Interviewer: A helix-borne tyrosine stands out at this site on D-aminoacyl-tRNA deacylase from Psychrobacter arcticus. The binder is a nanobody, and both chains are numbered sequentially.

Target: MRALIQRVKHASVSVDGHDVGAIEHGVLAYIGLGHDDNLQSAQRMVDKILTYRIFENDDDPAKYGKLDKNVQQVDGGLLLVSQFTLMAKTDKGRRPDFGGAMAPDAAQDLFAQLIAYAKTQHVDVATGQFGADMQVLSVNDGPLNFLLEVP

Starting nanobody: QVQLQESGGGLVQAGGSLRLSCAASGQTFNNVAMGWFRQAPGKEREFVALIFFKGDNTYYADSVQGRFTISRDNAETTVYLQMNSLKPEDTAVYYCAAFKLEDPRSDNIDVYWGQGTQVTVSS

Structure prediction before any mutation:
Amino acid sequence: MRALIQRVKHASVSVDGHDVGAIEHGVLAYIGLGHDDNLQSAQRMVDKILTYRIFENDDDPAKYGKLDKNVQQVDGGLLLVSQFTLMAKTDKGRRPDFGGAMAPDAAQDLFAQLIAYAKTQHVDVATGQFGADMQVLSVNDGPLNFLLEVP
Amino acid sequence: QVQLQESGGGLVQAGGSLRLSCAASGQTFNNVAMGWFRQAPGKEREFVALIFFKGDNTYYADSVQGRFTISRDNAETTVYLQMNSLKPEDTAVYYCAAFKLEDPRSDNIDVYWGQGTQVTVSS
Repeated sequence: MRALIQRVKHASVSVDGHDVGAIEHGVLAYIGLGHDDNLQSAQRMVDKILTYRIFENDDDPAKYGKLDKNVQQVDGGLLLVSQFTLMAKTDKGRRPDFGGAMAPDAAQDLFAQLIAYAKTQHVDVATGQFGADMQVLSVNDGPLNFLLEVP
Repeated sequence: QVQLQESGGGLVQAGGSLRLSCAASGQTFNNVAMGWFRQAPGKEREFVALIFFKGDNTYYADSVQGRFTISRDNAETTVYLQMNSLKPEDTAVYYCAAFKLEDPRSDNIDVYWGQGTQVTVSS
């Protein structure tokens, strides 16, 4: 399972001119599901995203200017967006190969379970719309972008 | 919509056991998971346990791991929380929650709450 995460000032997803999910200060996470991913992969990825220390700690003078806090410690938002293109094989040619991506119906089911798990662990969880033409707006805070992978 | 009814709360001495039940009625076919949360006086609501209906996977908060067991019936309409080795710190209102995918073409998971059941553990 792969994720591209961004620290954001704010982010939102719209479909057909309507907002379907939004956060303020927090993490925008694009999630790609592979063939062998399961609920344990989903749990590991959610836990990694929620505990990844990418926020500054301005409450501790010893920590000024350092990435020390996770999104839960700053009461930040988590915006989860399905992105199968993260599973593309890009090492050969100029045409994306999505053969590593989980089939759409299974991916939708697993992604619903991932979101349910995230909502048990964190209060401010928003989502996009699986399989829709989404417009994603974000203000990257840094910028800070990380590629995460779990087995 | 789904309606949740908790039962099995009460007063118990430390080291004792209780079994909570949560019966789901109405539209249950799109439940992804059900779980238990608790809220002690003056504290925020906290996660206790979760069970997914596909694959029977379970998750527990660290504070209850090894003492509490979540399970479900074969009809996937009732979940149970077996609470063993109870401590005064387990005193709270326990809420059942259902996690539902309302639109199969959406990522939106709605959370539905029961009314809660009081568990009091005396020392």

Designer: That tyrosine is Y117. The binder's CDR2 lies against it, while CDR3 reaches along the same helix to the target's F130 loop. All structures and outcomes here are computed, so experiments could disagree.

Interviewer: How does D107N+I109L alter the interaction?

Designer: It is predicted to be greatly diminished. In CDR3, D107 hydrogen-bonds to the backbone of target F130, and I109 rests on the helix. The variant has no reliable pose to show whether losing the charge or moving the branch matters.

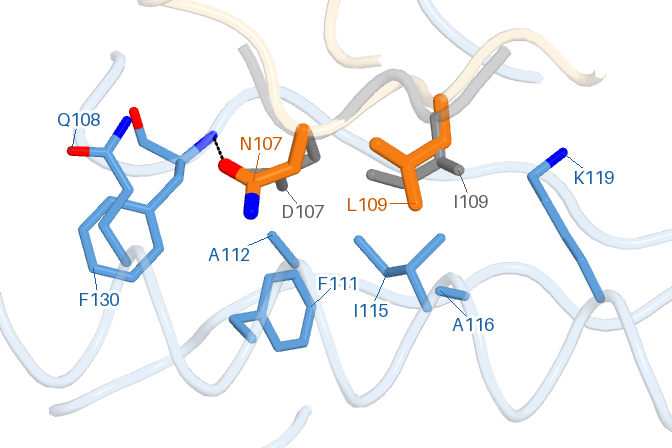
D107N+I109L near target I115, K119 and F130, with old side chains gray, new ones orange and target residues blue. Throughout, dashed lines are the polar contacts of just the one model drawn; a bond that most other predictions lack is treated as absent in the text.

Interviewer: Which way does binding move with L50Y?

Designer: Sharply downward, in the prediction. L50 in CDR2 sits against target T120. Tyrosine yields no convincing complex, perhaps because its ring needs more room.

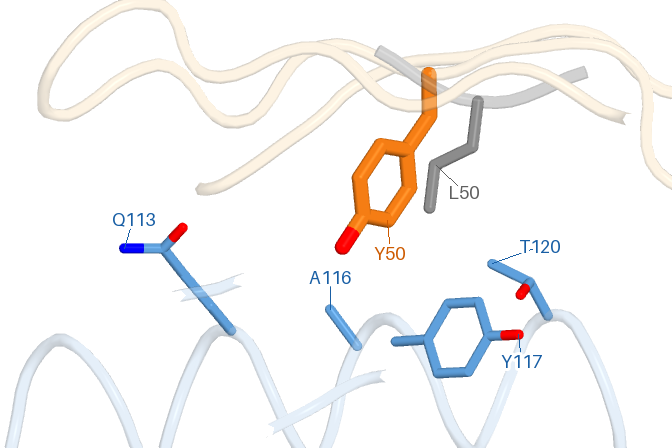
L50Y beside target Y117 and T120.

Interviewer: Does V32F+D107T tighten or loosen the complex?

Designer: It loosens the modelled complex drastically. V32 in CDR1 touches target Q113, where phenylalanine adds bulk, and threonine shortens the reach toward the F130 loop. Without a trustworthy pose, either could be responsible.

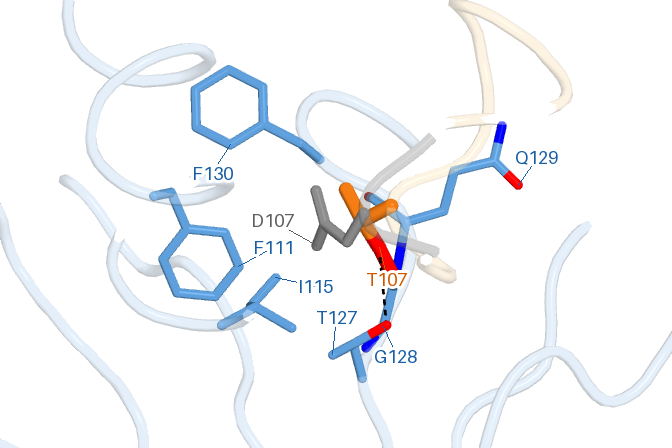
D107T near target F111, I115 and F130.

Interviewer: Is F52V+F99G a stronger or weaker candidate?

Designer: Much weaker, the prediction suggests, with no settled pose. F52 in CDR2 spans target L39, Q113, A116 and Y117, while F99 in CDR3 covers A116, K119 and T120. Removing both rings probably strips away too much nonpolar surface.

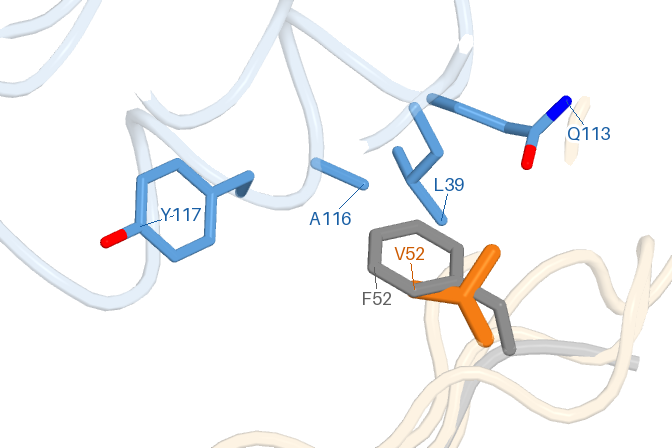
F52V, overlaid on the earlier pose, near target L39, A116 and Y117.

Interviewer: Does F52R+K54D make association less stable?

Designer: Yes, far less stable as computed, and the placement is uncertain. Arginine brings charge to a largely nonpolar patch. K54 in CDR2 forms a salt bridge with target D109, which aspartate would tend to repel. Both changes could hurt.

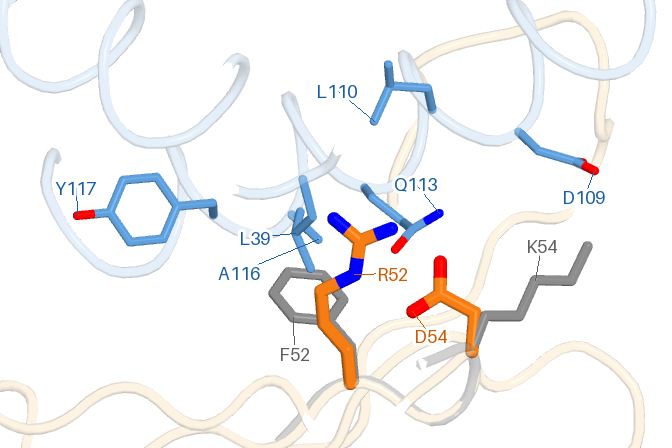
F52R+K54D, overlaid on the earlier pose, near target D109 and Y117.

Interviewer: Would N57D+I109V beat the current lead?

Designer: Most likely, by the prediction, and it becomes the lead. D57 in CDR2 stays against target L39 and adds a hydrogen bond to Q40. The smaller V109 stops leaning on target K119 but keeps its backbone hydrogen bond there, and binder V32 gains contact with A112. The edits' separate contributions are unknown.

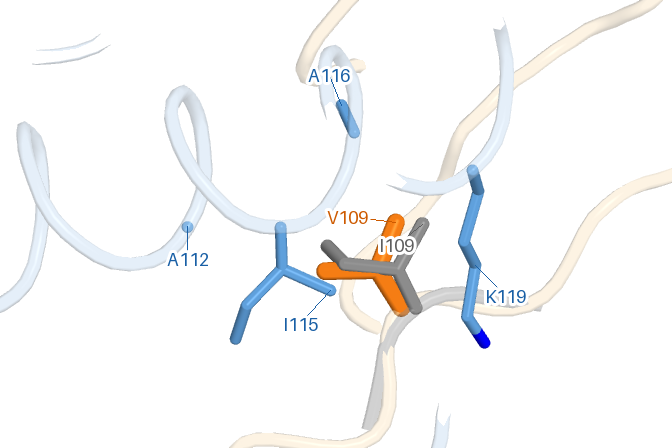
I109V beside target A112, I115, A116 and K119.

Interviewer: What does K54S+V109I do to the interaction?

Designer: The predicted interaction is diminished. Serine trades the salt bridge with target D109 for a hydrogen bond to Q113. Isoleucine regains packing against target K119 but loses A112. The missing charge pair is a plausible cause, though it isn't isolated.

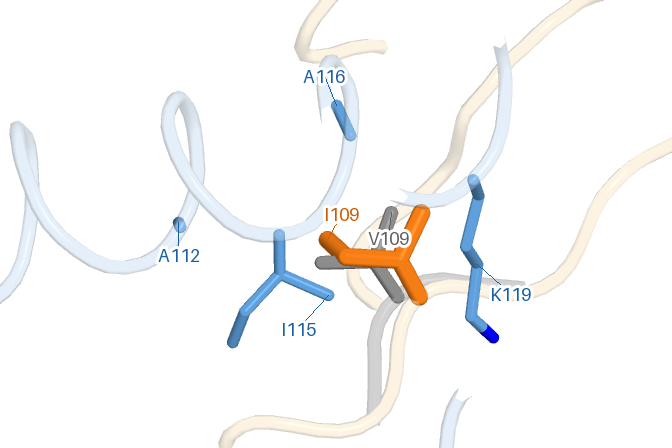
V109I beside target A112, I115, A116 and K119.

Interviewer: In which direction does V32E+F99L shift binding?

Designer: Predicted binding falls steeply, with no dependable pose. Glutamate introduces charge where valine meets target A112 and Q113, and leucine offers the helix less surface than phenylalanine. Burying that charge might be costly.

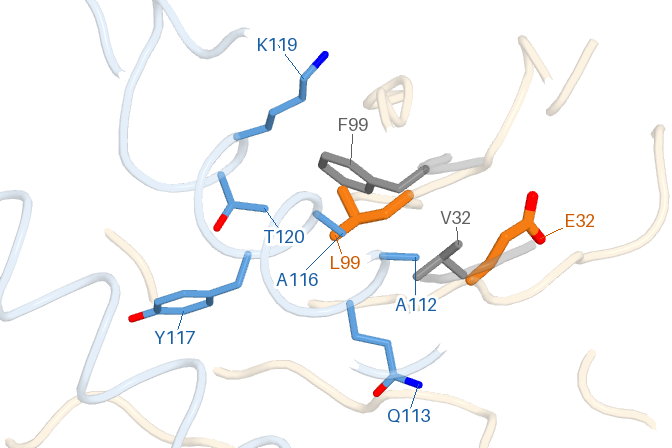
V32E+F99L near target Q113, A116 and T120.

Interviewer: Is the complex tighter or looser with Y59F?

Designer: Tighter in the model, so this edit is carried forward. The CDR2 ring still meets target L39, Q43 and Y117, and binder F52 picks up A116, a contact it also has in the starting design. The tyrosine hydroxyl shows no hydrogen bond to the target, so removing it may spare the cost of shedding its water.

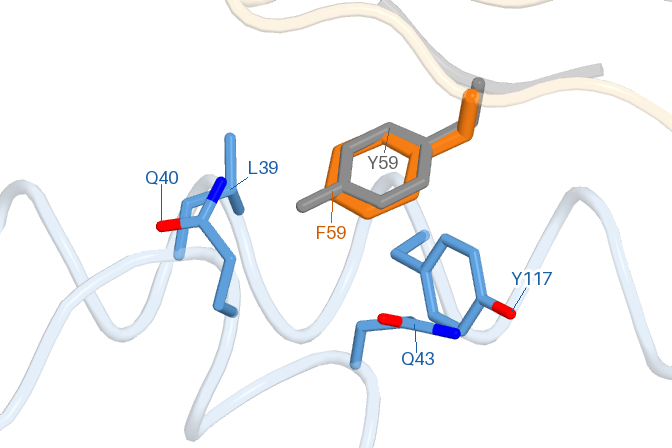
Y59F beside target L39, Q43 and Y117.

Interviewer: Would D57N+F99L make a stronger or weaker candidate?

Designer: Weaker, it seems from the prediction. Asparagine keeps the hydrogen bond to target Q40, so that bond doesn't require a charge. Leucine holds target A116 and T120 but loses K119, and binder V32 and V109 both leave A112. Which edit costs more is unclear.

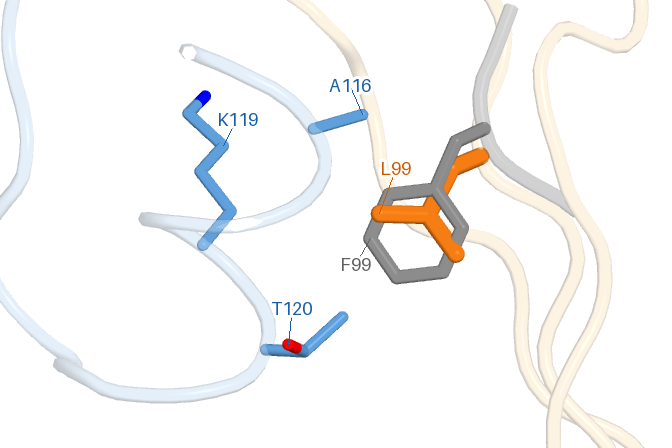
F99L beside target A116, K119 and T120.

Interviewer: Does F99L+D107V destabilize the association?

Designer: No, the computed association becomes more stable, making this the current lead. Leucine again gives up target K119, and binder V32 and V109 lose A112. Valine forfeits aspartate's hydrogen bonds to the target's Q129 and F130 backbone, settling against Q108, F111, A112 and F130. Binder R105 gains a backbone hydrogen bond to Q108, and binder V111 now touches K119.

Interviewer: How does that square with the earlier F99L variants?

Designer: They fare worse with other partners, so context appears to matter. Valine plausibly suits the target's two phenylalanines, but neither edit appears alone, so the credit belongs to the pair.

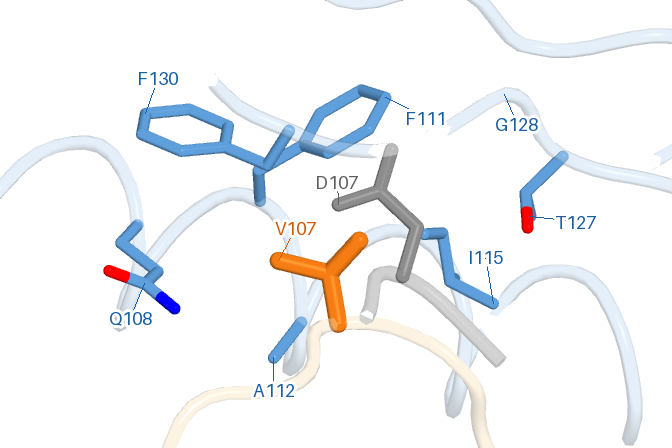
D107V near target Q108, F111, A112 and F130.

Interviewer: Would V111Q outdo the current lead?

Designer: Probably not; they are predicted to be about even, so valine stays. This CDR3 glutamine keeps the contact with target K119 and adds a hydrogen bond to its backbone. That bond may merely replace one to water.

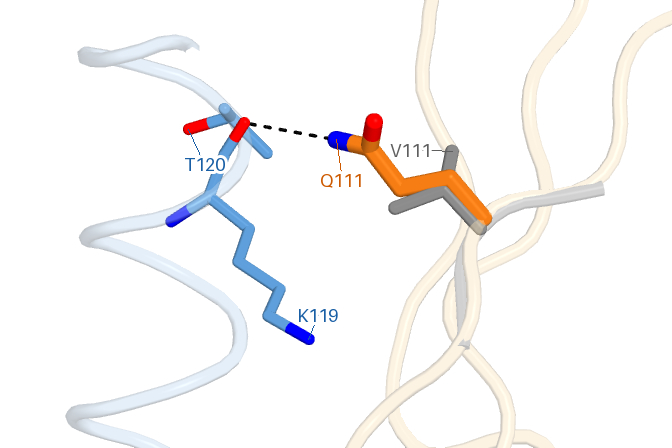
V111Q beside target K119 and T120.

Interviewer: How does F52W affect the interaction?

Designer: It is greatly diminished in the model, with no credible pose. Phenylalanine fits among target L39, Q113, A116 and Y117. Tryptophan is also aromatic, so its size or shape is the likely obstacle.

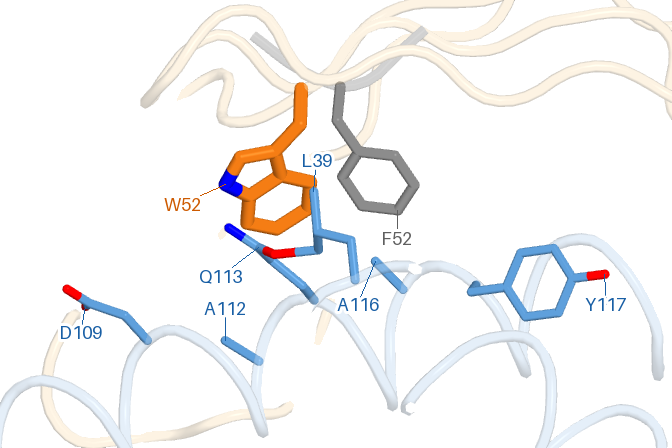
F52W near target L39, Q113, A116 and Y117.

Interviewer: Does binding rise or fall with F52S+L99F?

Designer: It is predicted to fall a long way, leaving the pose unresolved. Serine removes the ring beside target Y117, and phenylalanine restores bulk over A116 and T120. I suspect the serine, since earlier leads accommodate F99, but the pair doesn't prove it.

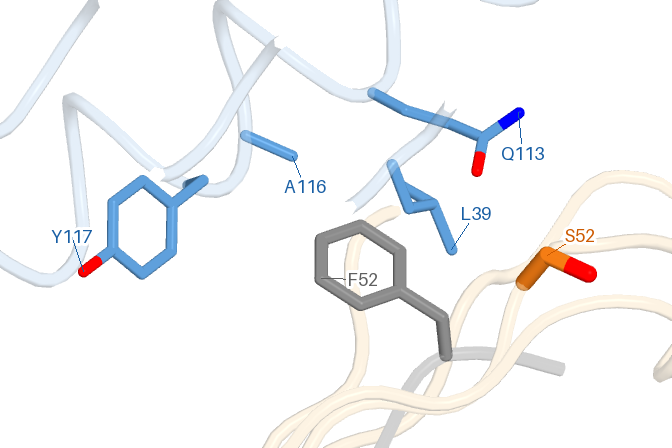
F52S near target L39, A116 and Y117.

Interviewer: On the current lead, does L50Y tighten or loosen things?

Designer: It again loosens the modelled complex severely, with no reliable placement. L50 now touches target Y117 as well as T120. The same result in both backgrounds suggests a space too tight for tyrosine.

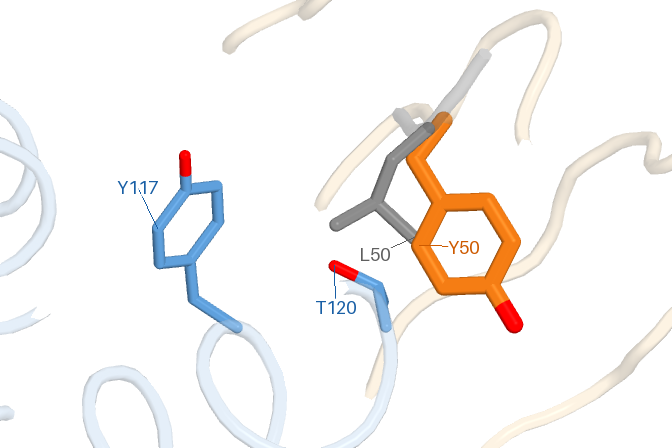
L50Y beside target Y117 and T120.

Interviewer: Which design comes out best overall?

Designer: The one carrying N57D+Y59F+F99L+D107V+I109V. It is predicted to bind far better than the start, with a confidently modelled interface.

Final nanobody: QVQLQESGGGLVQAGGSLRLSCAASGQTFNNVAMGWFRQAPGKEREFVALIFFKGDDTFYADSVQGRFTISRDNAETTVYLQMNSLKPEDTAVYYCAALKLEDPRSVNVDVYWGQGTQVTVSS

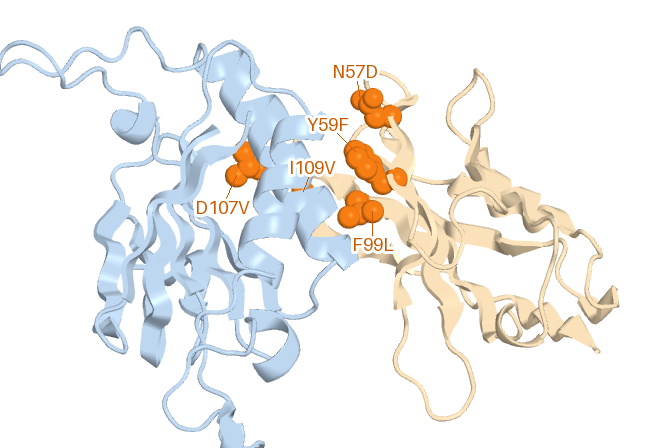
The final complex, target pale blue and binder pale orange, with side chains that differ from the start as orange spheres.

Interviewer: So what does this target want from a binder?

Designer: The predictions favor closely fitted nonpolar side chains along its helix. On the binder, that means F52 and F59 around target L39 and Y117, with L50 and framework F37 and F47 against T120. In CDR3 they favor, in combination, L99 and V109 over target A116 and V107 beside F111 and F130. At the edges, they support keeping K54 opposite target D109 and D57 near Q40, while binder position 111 accepts valine or glutamine.

The clearest things to avoid are tyrosine at binder position 50 and tryptophan at 52. Shrinking or charging 52, enlarging or charging 32, and placing asparagine or threonine at 107 also look unfavorable, though that evidence comes only from paired edits.